# Mutations in a minibinder against Immunity protein 50

A glutamine, flanked along its strand by a histidine and a methionine, sits in the binding site on Immunity protein 50 from Enterobacterales. All structures and binding outcomes described here are computational predictions, and none comes from an experiment.

Target sequence: MDSSDKMIFWNELDGAALLNRVFSEPVKISHVELFDFSVNRNGPSVIVSFDLIDQLPDKAPPKWGEFNRCRCGINCGGVDELEINGISTRLNALVIISSIDGTNYVRFLSEKFKLSLKCKHIQFMGPSVYLDG

Starting 80-residue minibinder: SEIKRKFEAALDIIREEKPHLYILEIKEKEDYSFAMFVDDDLTETIQVILYYSDDRDGLDILLSEDVDEDLAADLRAVLN

Predicted starting complex, target first:
Amino acid sequence: MDSSDKMIFWNELDGAALLNRVFSEPVKISHVELFDFSVNRNGPSVIVSFDLIDQLPDKAPPKWGEFNRCRCGINCGGVDELEINGISTRLNALVIISSIDGTNYVRFLSEKFKLSLKCKHIQFMGPSVYLDG
Amino acid sequence: SEIKRKFEAALDIIREEKPHLYILEIKEKEDYSFAMFVDDDLTETIQVILYYSDDRDGLDILLSEDVDEDLAADLRAVLN
Repeated sequence: MDSSDKMIFWNELDGAALLNRVFSEPVKISHVELFDFSVNRNGPSVIVSFDLIDQLPDKAPPKWGEFNRCRCGINCGGVDELEINGISTRLNALVIISSIDGTNYVRFLSEKFKLSLKCKHIQFMGPSVYLDG
Repeated sequence: SEIKRKFEAALDIIREEKPHLYILEIKEKEDYSFAMFVDDDLTETIQVILYYSDDRDGLDILLSEDVDEDLAADLRAVLN
């Protein structure tokens, strides 16, 4: 069986230690609601921000206040091979992240939008929370 | 270690602007090193990855996005 090291939980990424502090269970990599992405040619880097679907912090500090949304993101550094197909706003996408021999492969897939990239490093960003009214 | 000393020097620089931050985590791995700086309320974080790239023949530094330009320049200088 040819294997890739598919990542199962967001908690596996560098910078994801805060997830361990505010979620009692590991946070599975699956579908997210895409918010935005940006490309910096001088990195080269790609930042993708999104909200978790059906997963909220269950042991958040009191100073976080009231919330019903959880914003996360990834900052992909040392990007090689970037493909973006389609245009859409606020959509659910399946996230697949795998690592093979030190190279990370990141994909955000939906019916109308596909983002794929290779990168050397992934930093998890967040979580942060907000109230969407 | 030398990497730990670099991250501790980085913390000194960070604390000039954000005196309440501390190092939550340092990871030293074969291909890269990582540090995460946080406050007690988990409302501010700074992340740093250091790695050597054969393609760039030198040290690369990845900082979290919310680091302002002046702080980023100081951090890059100290982590070099």

At the start, binder Lys27 and Tyr32 make polar contacts with target Asp14, and binder Phe34 and Met36 cover target Gly15. The binder's third strand meets target His121, Gln123 and Phe124, while its Asp41–Leu42 loop reaches target Leu18, Arg21 and Lys63. Each step mutates the baseline, meaning the best design so far, and is compared with it.

## Step 1: L24M and M36D

With L24M and M36D, the design ranks about the same, and neither is kept. On the binder's first strand, Met24 rests against target Ala17 and Arg21, which leucine only grazes. On the second, Asp36 largely gives up methionine's contact with target Gly15. The gain and loss may cancel.

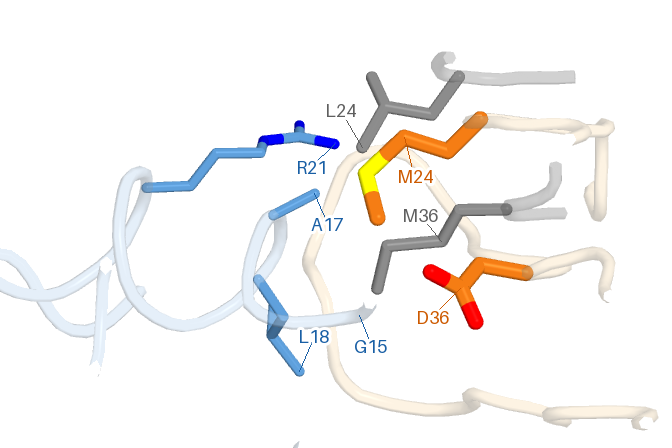
L24M and M36D near target Gly15, Ala17 and Arg21, with old side chains gray, new ones orange and target residues blue. Each close-up shows one of several predicted models, with close polar atoms joined by dashes; a bond that most other predictions lack is treated as absent in the text.

## Step 2: I49T

I49T makes the modelled interaction far stronger and enters the baseline. In the third strand, isoleucine lies against target His121 and Gln123. Threonine keeps the histidine contact and hydrogen-bonds to the glutamine, while binder Leu63 gains a backbone hydrogen bond to target Asn75. A small branched side chain with a hydroxyl appears well matched to this polar patch.

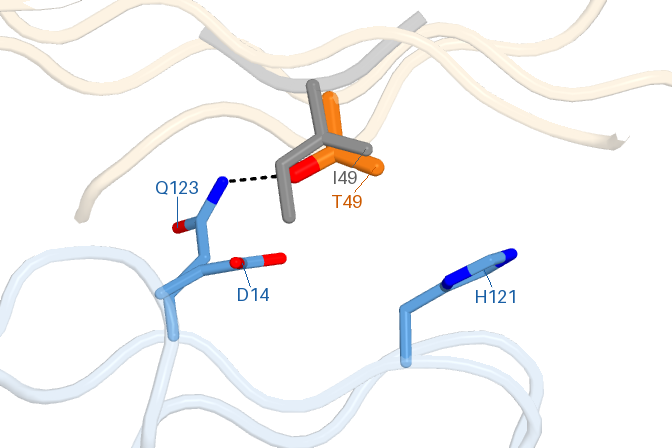
I49T with target Asp14, His121 and Gln123.

## Step 3: Q47I and T49S

Combining Q47I and T49S ranks far worse. Ile47 cannot reproduce glutamine's hydrogen bond to the backbone of target Phe124. Ser49 still bonds to target Gln123 but, lacking threonine's methyl group, leaves target His121. Either third-strand loss could be responsible.

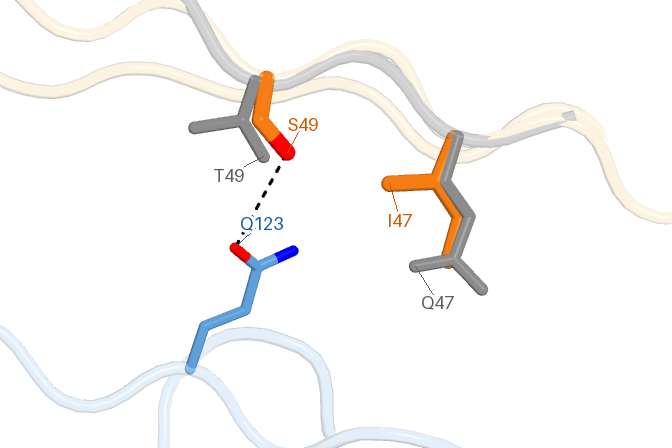
Q47I and T49S beside target Gln123, with the old binder laid onto the new pose.

## Step 4: S64D

The modelled interaction becomes far weaker with S64D. The binder's loop serine only brushes target Asn75 and Gln123, and aspartate finds no lasting partner. The binder shifts, and its Met36 and Gln47 lose packing against the target. The cost may be indirect, through the shape of the loop.

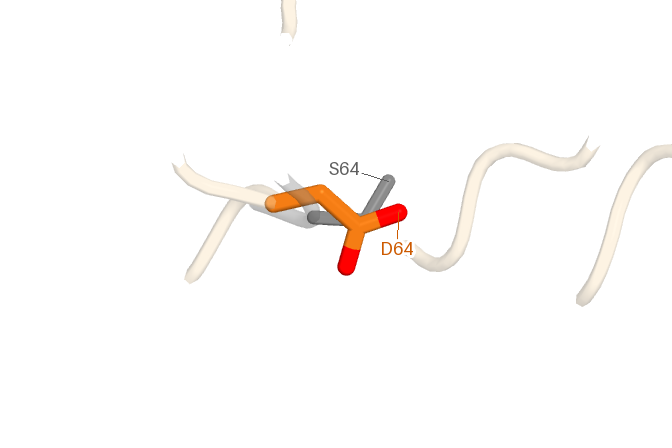
S64D, with the old binder laid onto the new pose and no target residue close enough to draw.

## Step 5: Y32F

Y32F ranks far worse. Removing the hydroxyl from this second-strand ring removes its hydrogen bond to target Asp14. Phenylalanine lies against target His121 and Gln123 in a shifted pose, and binder Asp41 loses its salt bridge to target Lys63. The hydroxyl probably helps to position the binder.

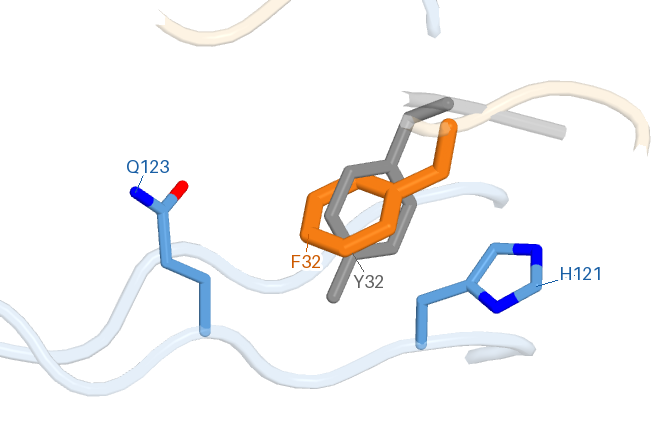
Y32F near target His121 and Gln123, with the old binder laid onto the new pose.

## Step 6: F34V and L62K

Together, F34V and L62K rank far worse, and no reliable placement of the binder emerges. In the baseline, Phe34 covers target Asp14 and Gly15, and fourth-strand Leu62 sits against target Asn75, Gly77 and Gln123. Shrinking one and charging the other plausibly disrupts both patches, although the new contacts cannot be assessed.

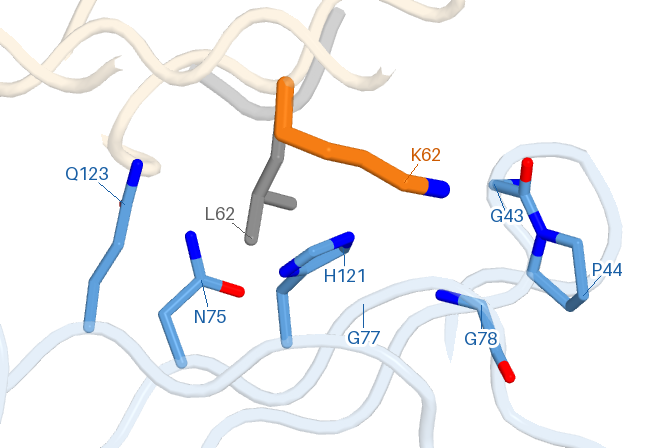
L62K laid onto the earlier design's pose, near target Asn75, Gly77 and Gln123.

## Step 7: S64I

S64I weakens the modelled interaction. Like aspartate, isoleucine makes no persistent target contact, and the pose moves at the expense of packing by binder Met36 and Gln47. Since both a charged and a hydrophobic replacement do this, the loop may depend on serine's small size or its hydroxyl.

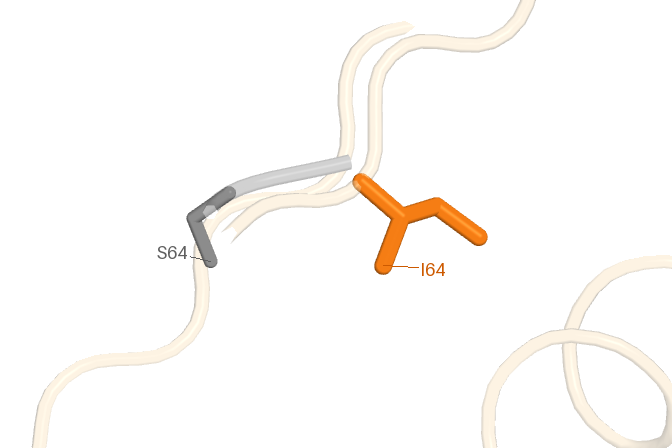
S64I, with the old binder laid onto the new pose and no target residue within drawing range.

## Step 8: M36W and Y51Q

M36W with Y51Q leaves the ranking essentially unchanged, so the baseline stands. Trp36 hydrogen-bonds to the backbone of target Gly15 and reaches target Leu18 and Gly126. In the third strand, Gln51 trades tyrosine's packing for hydrogen bonds to target Asn75 and His121. The pose shifts, and packing lost elsewhere may offset these additions.

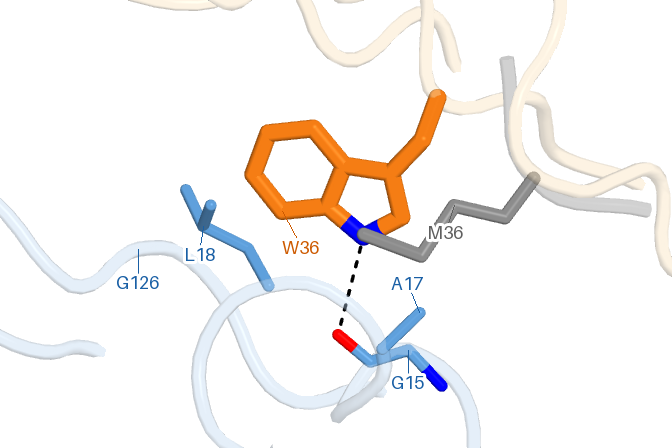
M36W among target Gly15, Ala17, Leu18 and Gly126.

## Step 9: Q47F and T49L

The design carrying Q47F and T49L ranks worse. In an altered pose, Phe47 leans on target Met125, while Leu49 scarcely reaches target Asn75 and Gln123. Their predecessors' hydrogen bonds to target Phe124 and Gln123 are gone, suggesting that hydrophobic bulk is a poor substitute for polar pairing here.

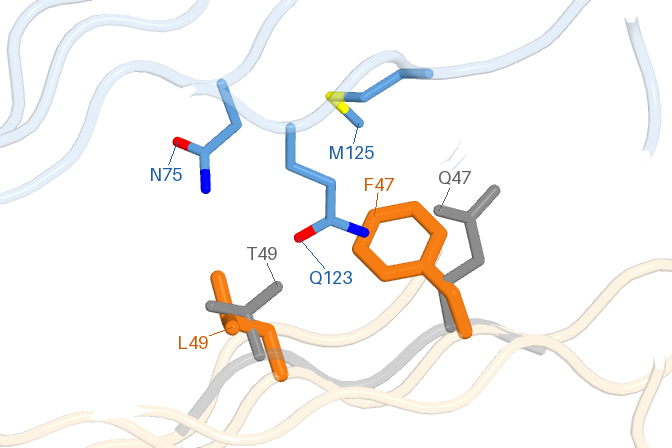
Q47F and T49L near target Asn75, Gln123 and Met125, with the old binder laid onto the new pose.

## Step 10: L42N and D60M

The design carrying L42N and D60M ranks better and becomes the baseline. In the loop, Asn42 stays against target Leu18 and replaces packing on target Arg21 with a hydrogen bond. Binder Tyr22 also bonds to that arginine. Fourth-strand Met60, like the aspartate before it, only skims target Gly43. The benefit could come from the new bonds or from removing a charge.

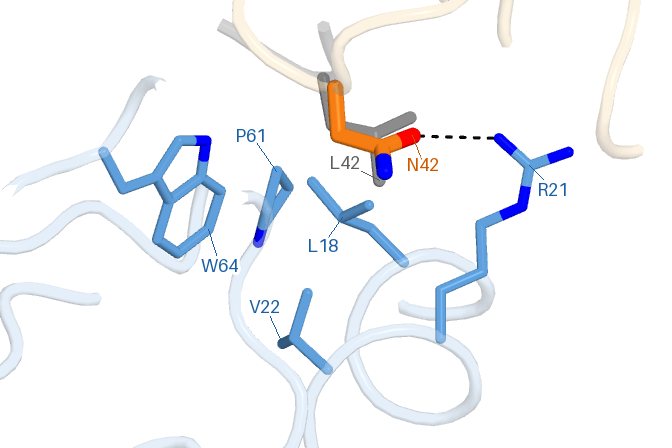
L42N with target Leu18, Arg21, Pro61 and Trp64.

## Step 11: F34R and V48Q

F34R and V48Q make the modelled interaction far weaker. Arg34 touches target Asp14 without forming a salt bridge and no longer covers target Gly15. Third-strand position 48 hardly meets the target in either form. Losing the flat ring may matter, as may replacing a strand-favoring valine.

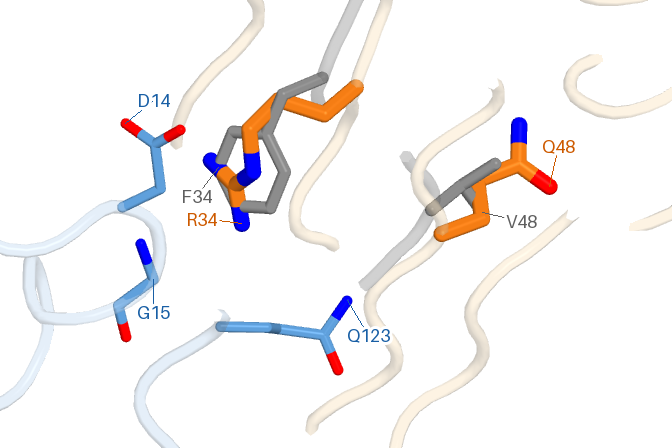
F34R and V48Q with target Asp14, Gly15 and Gln123.

## Step 12: L59H

After L59H, the design ranks worse. Neither residue at this fourth-strand position holds a target contact, so direct contacts do not explain the result. Binder Leu24 loses its packing on target Ala17 and Arg21, perhaps through a change within the binder's fold.

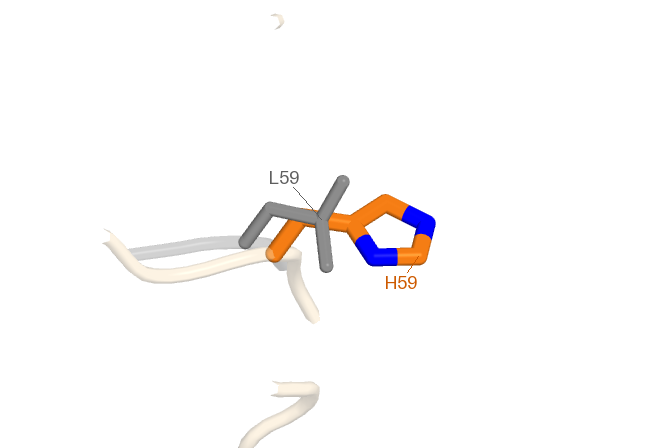
L59H, with no target residue near enough to show.

## Step 13: Y22F

Y22F makes little difference to the modelled interaction and is not retained. The first-strand tyrosine's hydrogen bond to target Arg21 disappears with its hydroxyl. That bond therefore seems dispensable, and is unlikely to account for the gain in step 10.

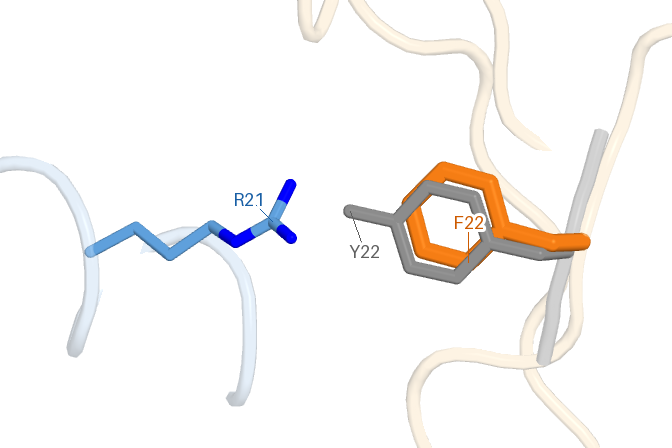
Y22F beside target Arg21.

## Step 14: L63D

A far weaker modelled interaction follows L63D. Fourth-strand Leu63 makes a backbone hydrogen bond to target Asn75, whereas Asp63 lies against target Met125 in a displaced pose. Aspartate is generally unfavorable in strands and may disturb the geometry that this bond needs.

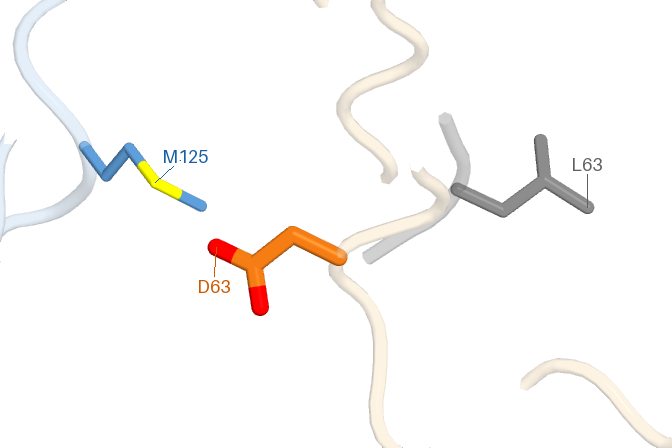
L63D near target Met125, with the old binder laid onto the new pose.

## Step 15: F34N and D41L

Pairing F34N with D41L ranks far worse. Asn34 keeps contact with target Asp14 but uncovers target Gly15, as arginine does. Leu41 still touches target Lys63 but has no charge for the salt bridge. Both losses are plausible causes, and this step cannot separate them.

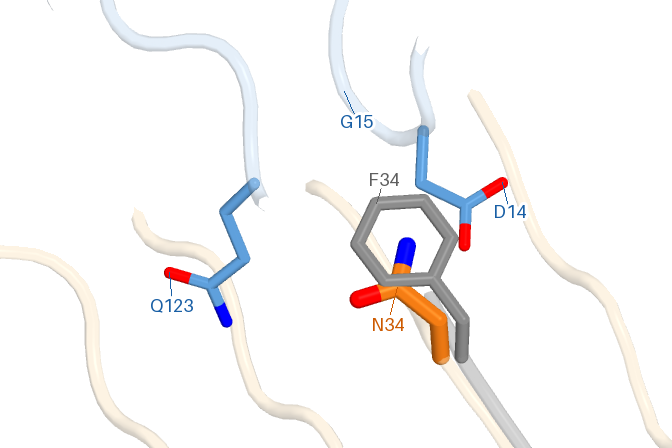
F34N with target Asp14, Gly15 and Gln123.

## Step 16: Y32F and Q47R

With Y32F and Q47R, the modelled interaction gets weaker. Arg47 hydrogen-bonds to the target backbone at Gly15, Phe124 and Gly126, but Phe32 again lacks the bond to target Asp14. The drop is smaller than for Y32F alone, so arginine may compensate in part, though the baselines differ.

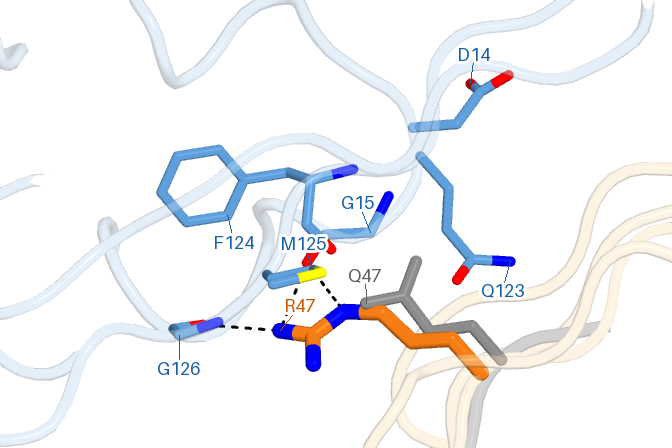
Q47R among target Gly15, Gln123, Phe124, Met125 and Gly126.

## Step 17: F34M and L62V

F34M plus L62V ranks worse. Met34 preserves packing on target Asp14 and Gly15. The shorter Val62 retains only target Asn75, losing target Gly77 and both the packing and the backbone hydrogen bond at target Gln123. The contacts point toward position 62, although neither mutation is tested alone.

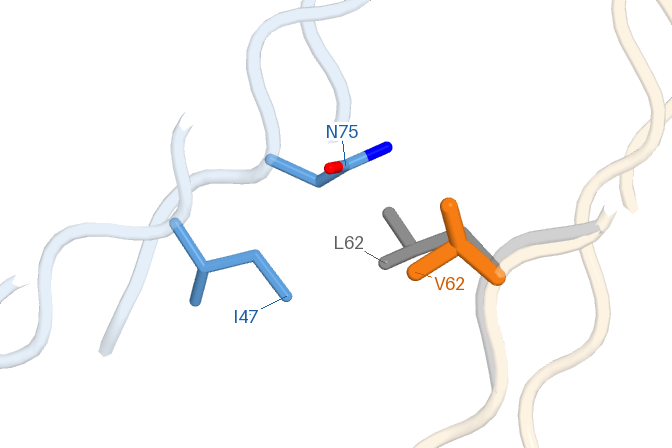
L62V near target Ile47 and Asn75, with the old binder laid onto the new pose.

## Step 18: T49Q and L62Q

The modelled interaction is far weaker with T49Q and L62Q. Gln49 bonds to target Gln123 but leaves target His121. Gln62 abandons leucine's contacts for a hydrogen bond to target Ser45, and binder Leu63 loses its backbone bond to target Asn75. Long polar side chains apparently cannot replace the close fit of threonine and leucine.

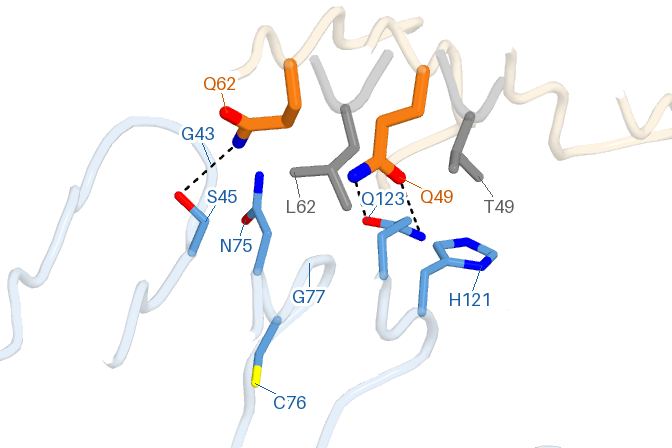
L62Q and T49Q with target Ser45, Asn75, Gly77, His121 and Gln123.

## Step 19: N42L and E65P

N42L and E65P strengthen the modelled interaction, and both are kept. The restored Leu42 gives up the bond to target Arg21, lies against target Leu18 and Pro61, and makes a backbone hydrogen bond to target Trp64. Pro65 keeps glutamate's contact with target Ile47 and adds target Met125. Proline may suit this nonpolar patch and stiffen its loop, but its contribution is not isolated.

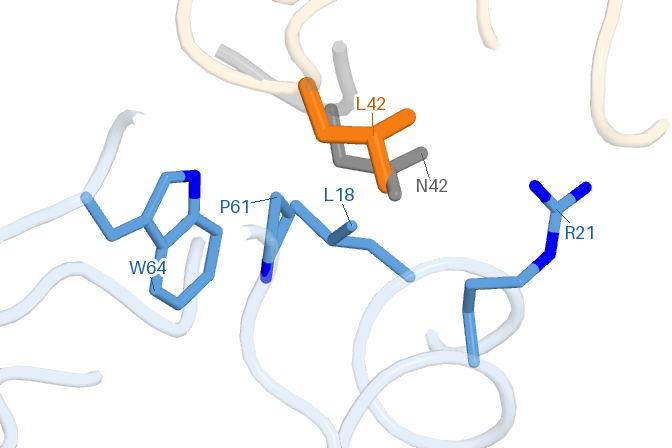
N42L with target Leu18, Arg21, Pro61 and Trp64.

## The design with I49T, D60M and E65P

Step 19 gives the best design overall, which ranks far better than the start and has a confidently predicted interface. It carries I49T, D60M and E65P, with position 42 back at leucine.

Final sequence: SEIKRKFEAALDIIREEKPHLYILEIKEKEDYSFAMFVDDDLTETIQVTLYYSDDRDGLMILLSPDVDEDLAADLRAVLN

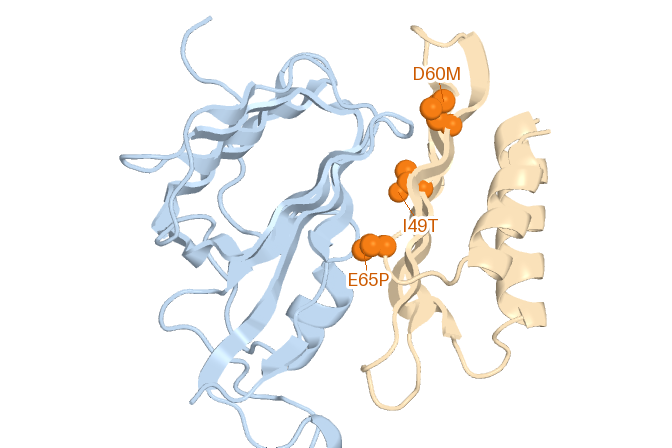
The final complex, with the target pale blue, the binder pale orange and side chains that differ from the start as orange spheres.

## What the target wants from a binder

The predictions favor polar partners along the target's His121–Phe124 strand. Binder Thr49 has the clearest support, combining packing with a hydrogen bond to target Gln123, and position 47 appears to need a hydrogen-bond donor such as glutamine. Around target Asp14 and Gly15, they favor binder Tyr32 with its hydroxyl and, on evidence from paired mutations, Phe34.

In the binder's fourth strand, the preferred arrangement has Leu62 against target Asn75 and Gly77, with Leu63 supplying a backbone hydrogen bond. In the loops, the best-ranked design sets acidic Asp41 against target Lys63, and nonpolar Leu42 and Pro65 against nonpolar patches. Binder positions 22, 24, 36 and 51 seem more tolerant.

The predictions disfavor making both 47 and 49 hydrophobic, placing aspartate at 63 and, as far as paired mutations show, putting a shorter or polar residue at 62. They also favor keeping binder Leu59 and Ser64, where every replacement tried ranks worse even though these residues make little or no contact with the target.